Q: The target is a bacterial DUF4258 domain-containing protein: MQTDDIENCILNGEILEEYLDDYPYCSYLILGLTTKSEKLHVVCGIGDNKLWIITAYFPSLDKWDNNFKERKEQ

The starting binder is a nanobody, numbered sequentially: QWQLVESGGGLVQAGGSLRLSCTASGFTVSDYPMGWYRQTAGNEREWVAFIILFDATEYADSVKGRFTISRDNAKNTVYLQMNSLKPEDTAVYYCAAIDHRDLGEYHWGQGTPVTVSS

Folding the sequences together gives this model.
């Protein structure tokens, strides 16, 4: 995945989860799409007037529902 | 099972340098955000440095210009190079990994003590 995929996911995606205990920044899980319309999860931190791209990954059906919005119980 | 093992701590005089290492097992260090934290007795852990997606790095203001975080994916190891050490850097240093793909849990090492003397 490339920087453009992550930017597309952030700009056009939706926030699924908030990690308010993340340190140094509170962070947010965003579901969106790559530039090729593949489902992508991006975790962003927000602080000090900056947005930080913490991590990004293609979600798996092992841990997520078919829409990649809700975690499966394991 | 995820494990993090820190090493490289010790006693050093002010102005000196140390390199801390954090070797991971059970996961690949390049796949997850990794950080260094430190703690003195009676205080909460203080964030020191973070290495995140695409090897972007951030530092606490108190260590900027003196400390460098990096990772060696071939050794599955994260480093903290500490230069120009001051007595206020004395602490137990902890490596952490954050697993946002599961429950967003922090995984901690056992810590490596660093003492900086005058």
């Amino acid at each position: 995945m490339q920087t453009d995929d992550i930017e597309n996911c952030i700009l056009n995606g939706e926030i699924l989860e908030e990690y308010l205990d993340d340190y140094p920044y509170c962070s947010y899980l965003i579901l969106g799409l790559t530039t090729k319309s593949e489902k992508l999860h991006v975790v962003c931190g927000i602080g000090d007037n900056k947005l930080w791209i913490i991590t990004a990954y293609f979600p798996s059906l092992d841990k997520w529902d078919n829409n990649f919005k809700e975690r499966k119980e394991q | 099972q995820w494990q993090l093992v820190e090493s490289g701590g010790g006693l050093v005089q002010a102005g000196g340098s140390l390199r801390l290492s954090c070797t991971a097992s059970g996961f690949t260090v390049s796949d997850y955000p990794m950080g260094w934290y430190r703690q003195t007795a009676g205080n909460e852990r203080e964030w020191v440095a973070f290495i995140i997606l695409f090897d972007a790095t951030e530092y606490a203001d108190s260590v900027k210009g003196r400390f460098t975080i990096s990772r060696d994916n071939a050794k599955n190891t994260v480093y903290l190079q500490m230069n120009s050490l001051k007595p206020e850097d004395t602490a137990v240093y902890y490596c952490a990994a954050i697993d946002h793909r599961d429950l967003g849990e922090y995984h901690w090492g056992q810590g490596t003590p660093v003492t900086v003397s005058s």

Where do they meet?

A: CDR1 and CDR2 cover the target's Trp52–Thr55 strand, the framework meets its Tyr23 loop, and CDR3 reaches its Tyr19, Asp22 and Arg71. All structures and binding outcomes here are computed predictions, not measurements.

Q: Consider Phe54Asp/Asp102Ser. Binder Phe54 touches target Ile6; Asp102 grazes target Lys63 and Arg71. Does binding rise, fall or hold?

A: It is predicted to fall sharply, with no reliable pose. Putting charge beside a hydrophobic residue may contribute.

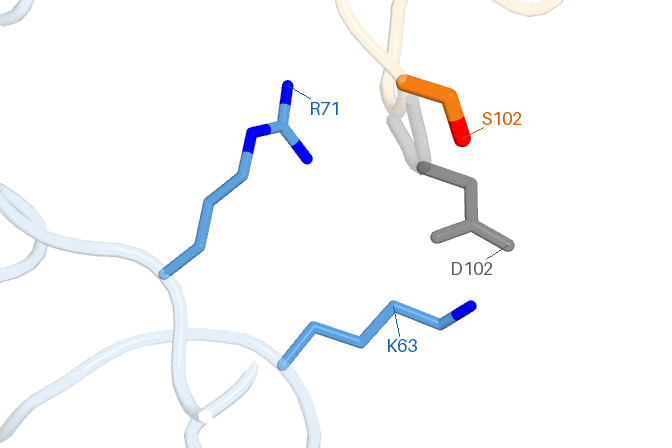
Asp102Ser overlaid on the earlier pose, old side chain gray and new orange, with target Lys63 and Arg71 blue. Here and below, any dashes link polar atoms that lie close in one sampled model; the discussion ignores those that don't recur across predictions.

Q: Binder Ile52 touches target Trp52 and Ile54, Glu58 touches that tryptophan, and Ile98 lacks steady contacts. Does Ile52Leu/Glu58Tyr/Ile98Val gain affinity?

A: No, predicted affinity plunges. Without a dependable pose, the cause is unclear.

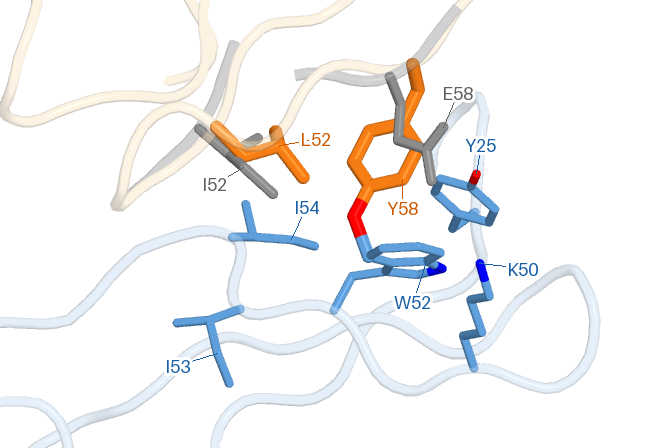
Ile52Leu/Glu58Tyr near target Trp52 and Ile54.

Q: Should I worry about Ile52Phe/Glu58Ile/Ile98Arg, at those same positions?

A: No, predicted binding improves, making this the incumbent. Phe52 keeps both contacts, Ile58 adds target Pro24 and Tyr25, and Arg98 salt-bridges target Asp22. Broader packing and charge pairing may both help.

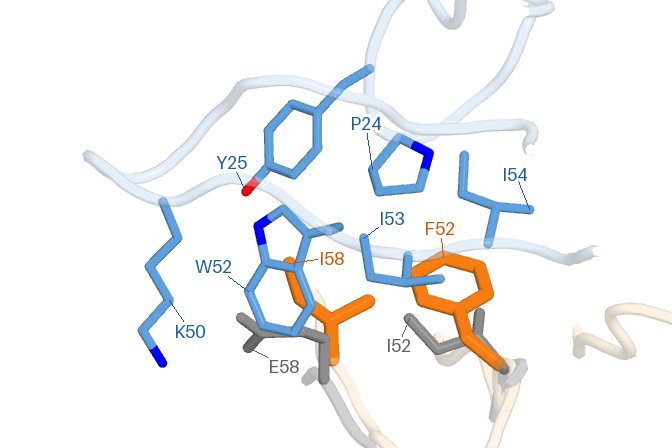
Ile52Phe/Glu58Ile near target Pro24, Tyr25 and Trp52.

Q: Consider Leu53Met/Ile58Met/Arg101Glu. Besides Ile58, it replaces Leu53, on the target strand, and Arg101, contacting target Tyr57 and Arg71. What happens?

A: Modelled binding weakens. Glu101 adds a hydrogen bond to target Trp64, but binder His100 and Tyr106 lose theirs to target Asp22, perhaps outweighing it.

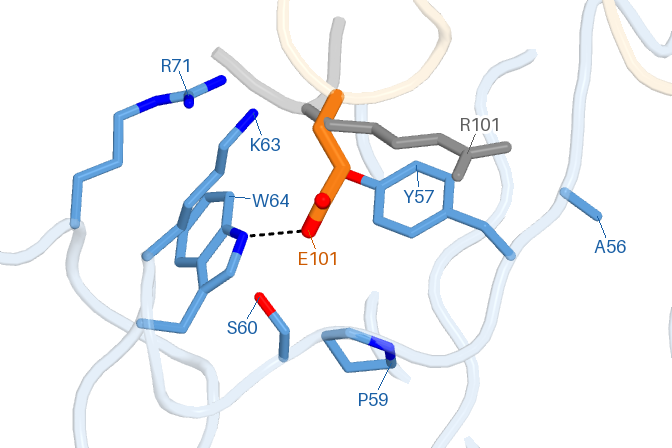
Arg101Glu near target Tyr57, Lys63 and Trp64.

Q: Is Phe54Arg/Asp102Ser/Tyr106Val a gain? The old residues contact target Ile6, Lys63 and Asp22, respectively.

A: No, computed affinity drops steeply, and no credible pose emerges. Sacrificing packing, a salt bridge and a hydrogen bond together is probably too costly.

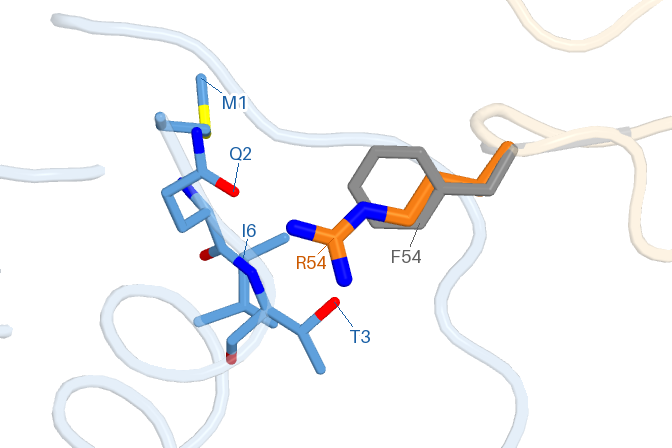
Phe54Arg overlaid on the earlier pose, near target Thr3 and Ile6.

Q: Might Phe50His/Arg98Tyr/Arg101Asn wreck binding? Phe50 meets target Tyr23 and Pro24, while the arginines engage target Asp22, Tyr57 and Arg71.

A: Yes, it is predicted to worsen greatly. Tyr98 trades the salt bridge for target Val43, His50 loses target Pro24, and Asn101 merely brushes target Lys63. Any of these could matter.

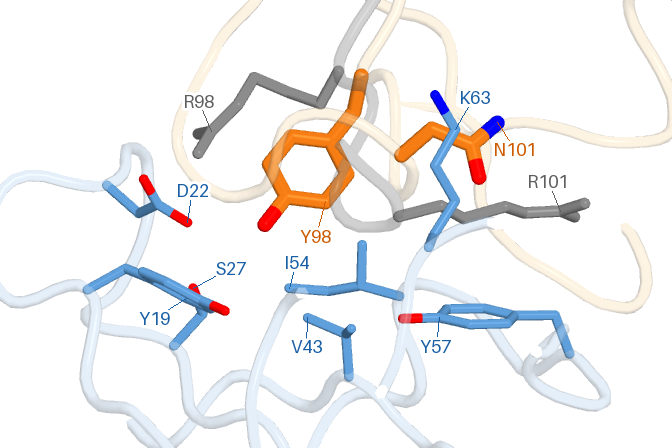
Arg98Tyr/Arg101Asn near target Asp22, Val43 and Lys63.

Q: Consider Pro33Gly/Tyr106Lys. Pro33 rests against target Ile54 and Thr55; Tyr106 hydrogen-bonds to target Asp22. Which way does binding go?

A: Far upward in the prediction, giving a new incumbent. Gly33, with an amide hydrogen that proline lacks, bonds to target Ile54's backbone as binder Leu53 gives up that bond. Lys106 salt-bridges target Asp22. Either mutation could drive the gain.

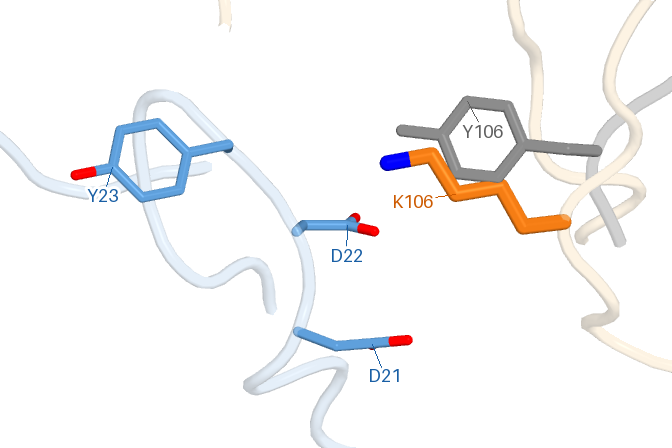
Tyr106Lys near target Asp21, Asp22 and Tyr23.

Q: Does Asp31His/Phe50Tyr/Arg101Asp improve affinity? The old residues contact target Thr55, Pro24 and Tyr57, respectively.

A: No, predicted affinity is about unchanged, so the incumbent stays. Those contacts persist and Asp101 adds hydrogen bonds, including to target Ser60 and Trp64. Binder Asp102 loses its bond to target Arg71, possibly offsetting them.

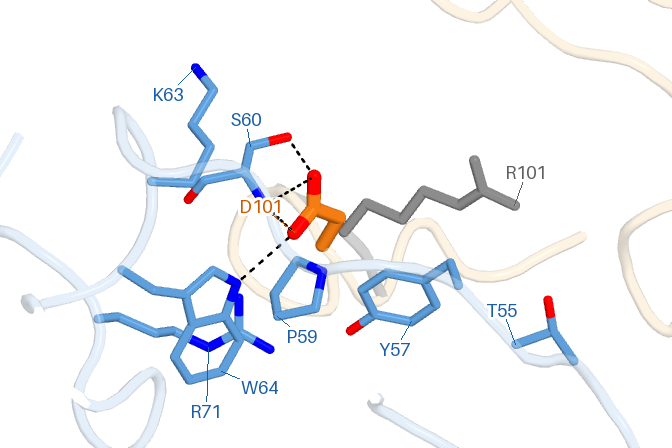
Arg101Asp near target Ser60, Trp64 and Arg71.

Q: Is Asp31His/Arg101Asp risky, changing those residues but keeping Phe50?

A: Yes, modelled binding worsens despite similar new bonds. The tyrosine at binder position 50 apparently compensates in this background, though the contacts don't show how.

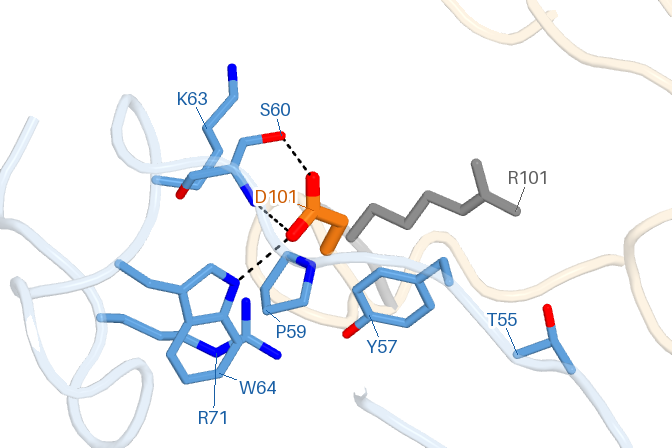
Arg101Asp near target Tyr57, Ser60 and Trp64.

Q: Consider Arg101Asp/Asp102Ser. Arg101 leans on target Tyr57; Asp102 salt-bridges target Lys63 and bonds to target Arg71. Stronger, weaker or similar?

A: Much weaker, by prediction. Asp101 takes over Asp102's partners, but binder His100 loses target Tyr19 and Val43, and Arg98 loses target Asp21. Moving the charge may displace CDR3.

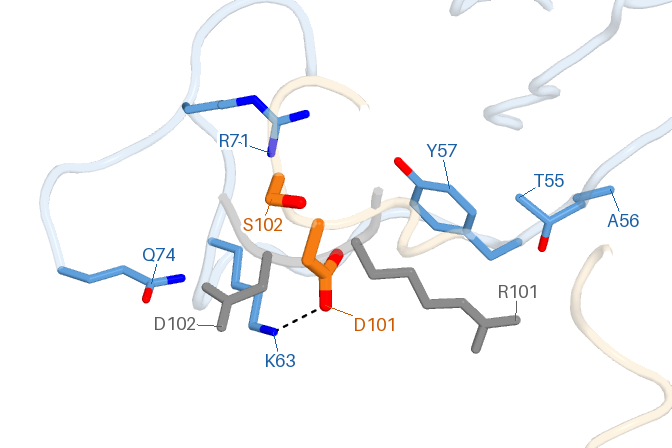
Arg101Asp/Asp102Ser near target Lys63 and Arg71.

Q: Is Tyr32Val/Phe52Leu/His100Val a gain? Tyr32 skims the target strand, Phe52 spans target Tyr25 and Trp52–Ile54, and His100 touches target Tyr19, Val43 and Thr55.

A: No, expected affinity falls heavily. Leu52 retains only target Ile54, Val100 loses target Thr55, and binder Gly33's backbone bond disappears. The smaller side chains probably underfill the interface.

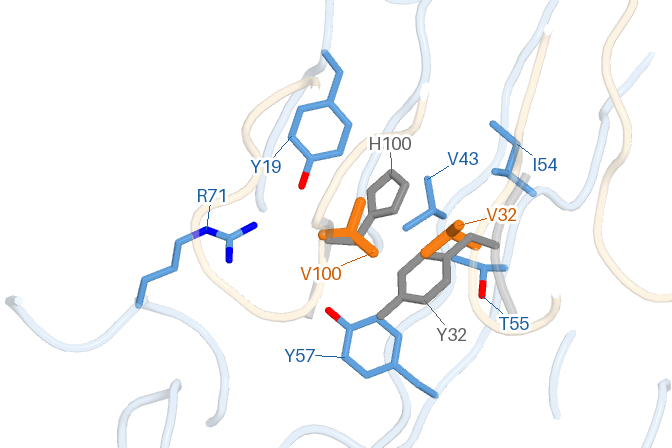
Tyr32Val/His100Val near target Tyr19, Val43 and Thr55.

Q: Should Phe50Val/Asp99Lys concern me? Phe50 sits against target Pro24; Asp99 hardly reaches target Arg71.

A: Yes, predicted binding is far worse, without a trustworthy pose. Lost aromatic packing or repulsion between lysine and the target arginine could be responsible.

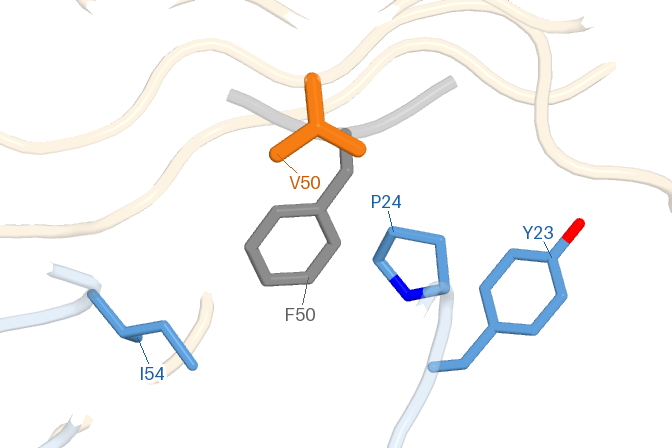
Phe50Val near target Tyr23, Pro24 and Ile54.

Q: Consider Phe52Leu/His100Thr, replacing the rings against target Trp52 and Tyr19 while keeping binder Tyr32. Does binding shift?

A: It drops sharply in the model. Leu52 loses target Tyr25 and Ile53, Thr100 loses target Thr55, and binder Gly33's bond breaks again, suggesting that one or both rings help seat the nanobody.

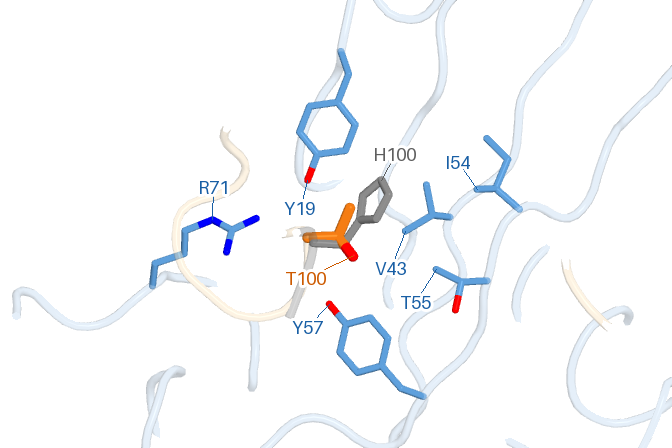
His100Thr near target Tyr19, Val43 and Thr55.

Q: Does Ile58Arg/Arg101Ser gain affinity? Ile58 covers target Pro24, Tyr25 and Trp52; Arg101 meets target Tyr57.

A: Yes, predicted affinity improves, and this variant becomes the incumbent. Arg58 keeps most of that packing, hydrogen-bonds to target Tyr25 and salt-bridges target Asp48, so its long stem and charged tip seem well suited. Ser101's new backbone bond to target Trp64 may also contribute.

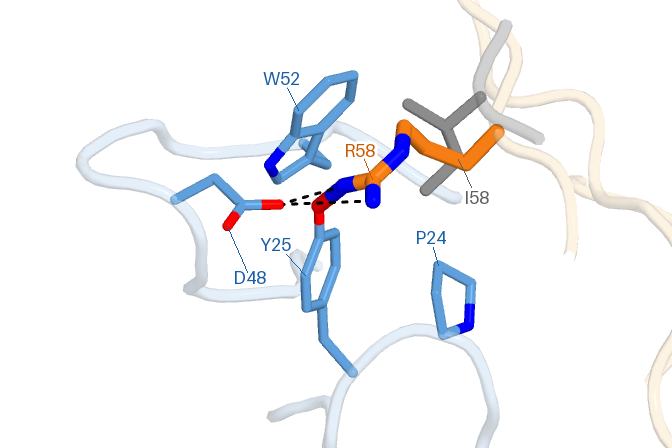
Ile58Arg near target Tyr25, Asp48 and Trp52.

Q: Could Tyr32Glu/Phe52Met spoil binding? Tyr32 now touches target Thr55; Phe52 spans target Pro24, Tyr25 and Trp52–Ile54.

A: Yes, a large loss is predicted. Glu32 scarcely makes contact, Met52 keeps only target Trp52 and Ile54, and binder Gly33's bond goes. A flexible chain may substitute poorly for the broad ring.

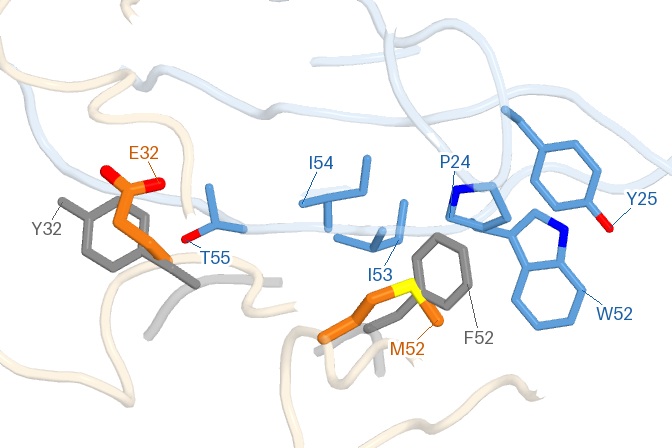
Tyr32Glu/Phe52Met near target Trp52, Ile54 and Thr55.

Q: Consider Tyr32Leu/Leu53Val. Both old residues touch target Thr55, and Leu53 also holds target Ile53 and Ile54. What happens to binding?

A: It is predicted to hold roughly level; the incumbent stays. Packing against target Thr55 fades, but Val53 retains a backbone bond to target Ile53, which may matter more. Binder Arg58's salt bridge also disappears, suggesting that it is dispensable.

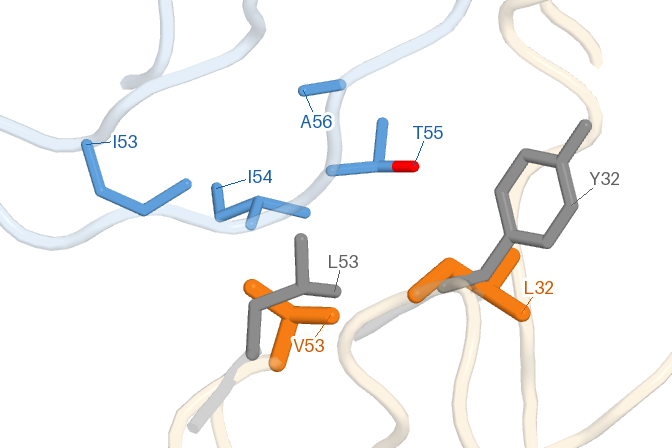
Tyr32Leu/Leu53Val near target Ile53, Ile54 and Thr55.

Q: Is Asp31Leu/His100Met a gain? Asp31's backbone bonds to target Thr55; His100 nestles among target Tyr19, Val43, Thr55 and Tyr57.

A: No, computed affinity is much lower. Leu31 keeps its bond, but Met100 loses a backbone bond to target Tyr57, and binder Ser101 and Asp102 lose polar contacts. That points tentatively to disturbed CDR3 geometry.

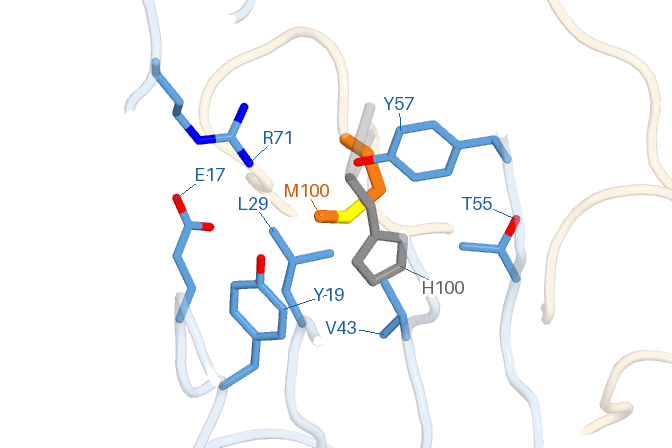
His100Met near target Tyr19, Leu29 and Tyr57.

Q: Should I worry about Arg98Leu/Ser101Asn? Arg98 salt-bridges target Asp21 and Asp22; Ser101 contacts target Tyr57 and Trp64.

A: Yes, modelled binding suffers greatly. Asn101 keeps both partners, but Leu98 touches only target Ile54, and binder His100 loses target Thr55 and Tyr57. Removing positive charge beside the acidic loop is a likely cause.

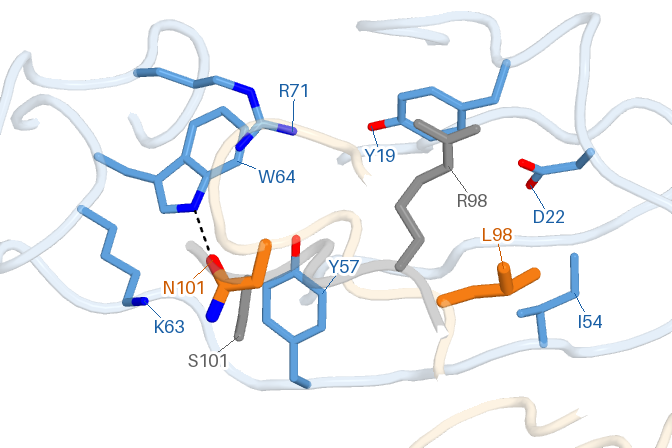
Arg98Leu/Ser101Asn near target Asp22, Ile54 and Trp64.

Q: Consider Phe54Arg/Arg58Ile/Ser101Arg. Phe54 touches target Ile6 and Ile53, Arg58 bonds to target Tyr25 and Asp48, and Ser101 to target Trp64. Does binding rise, fall or hold?

A: It is predicted to fall. Arg54 swaps hydrophobic packing for a hydrogen bond to target Thr3, and the bonds at binder positions 58 and 101 vanish. Those two reversions undo an earlier gain and could alone explain the decline.

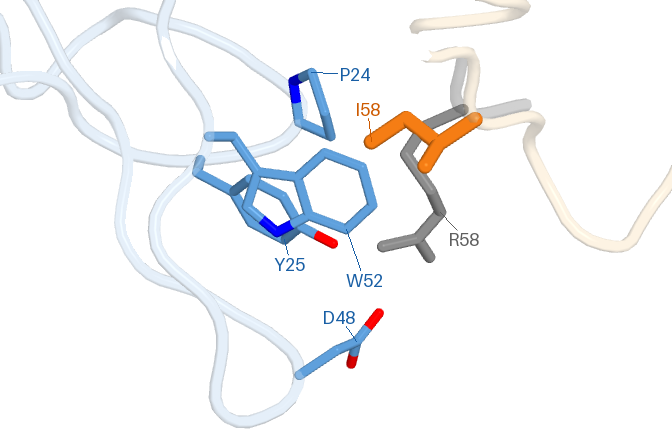
Arg58Ile near target Tyr25, Asp48 and Trp52.

Q: Which design comes out best?

A: Pro33Gly/Ile52Phe/Glu58Arg/Ile98Arg/Arg101Ser/Tyr106Lys, predicted to bind far better than the start: QWQLVESGGGLVQAGGSLRLSCTASGFTVSDYGMGWYRQTAGNEREWVAFIFLFDATRYADSVKGRFTISRDNAKNTVYLQMNSLKPEDTAVYYCAARDHSDLGEKHWGQGTPVTVSS

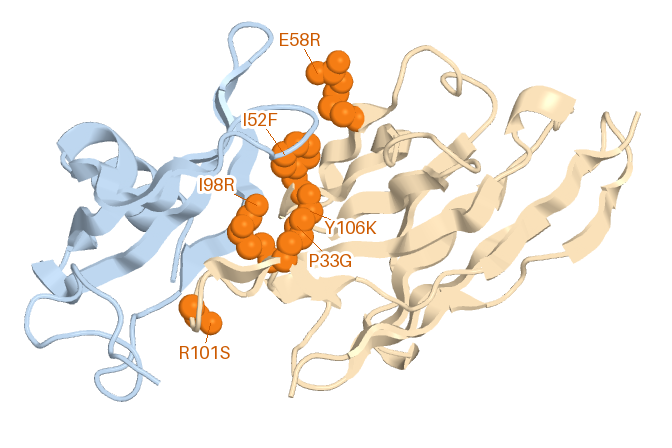
The final complex, target pale blue and binder pale orange, with side chains that differ from the start as orange spheres.

Q: What does this target want from a binder?

A: The predictions favor backbone pairing with the target's Ile53–Thr55 stretch through binder positions 31, 33 and 53, with glycine at 33 and leucine or valine at 53. Around that, they favor aromatic rings at binder positions 47, 50, 52 and 54 to cover hydrophobic surface, and Arg58 to combine packing with polar contacts.

In CDR3, they favor positive charge toward the target's Asp21–Asp22 loop, chiefly from Arg98 and possibly Lys106. They also favor binder His100 against target Tyr19 and Val43, Ser101 beside target Trp64, and Asp102 facing target Lys63.

Because mutations come in groups, individual roles remain inferences. Still, the predictions argue against nonaromatic residues at binder position 52, charge at 54, and replacing Arg98, His100 or Asp102.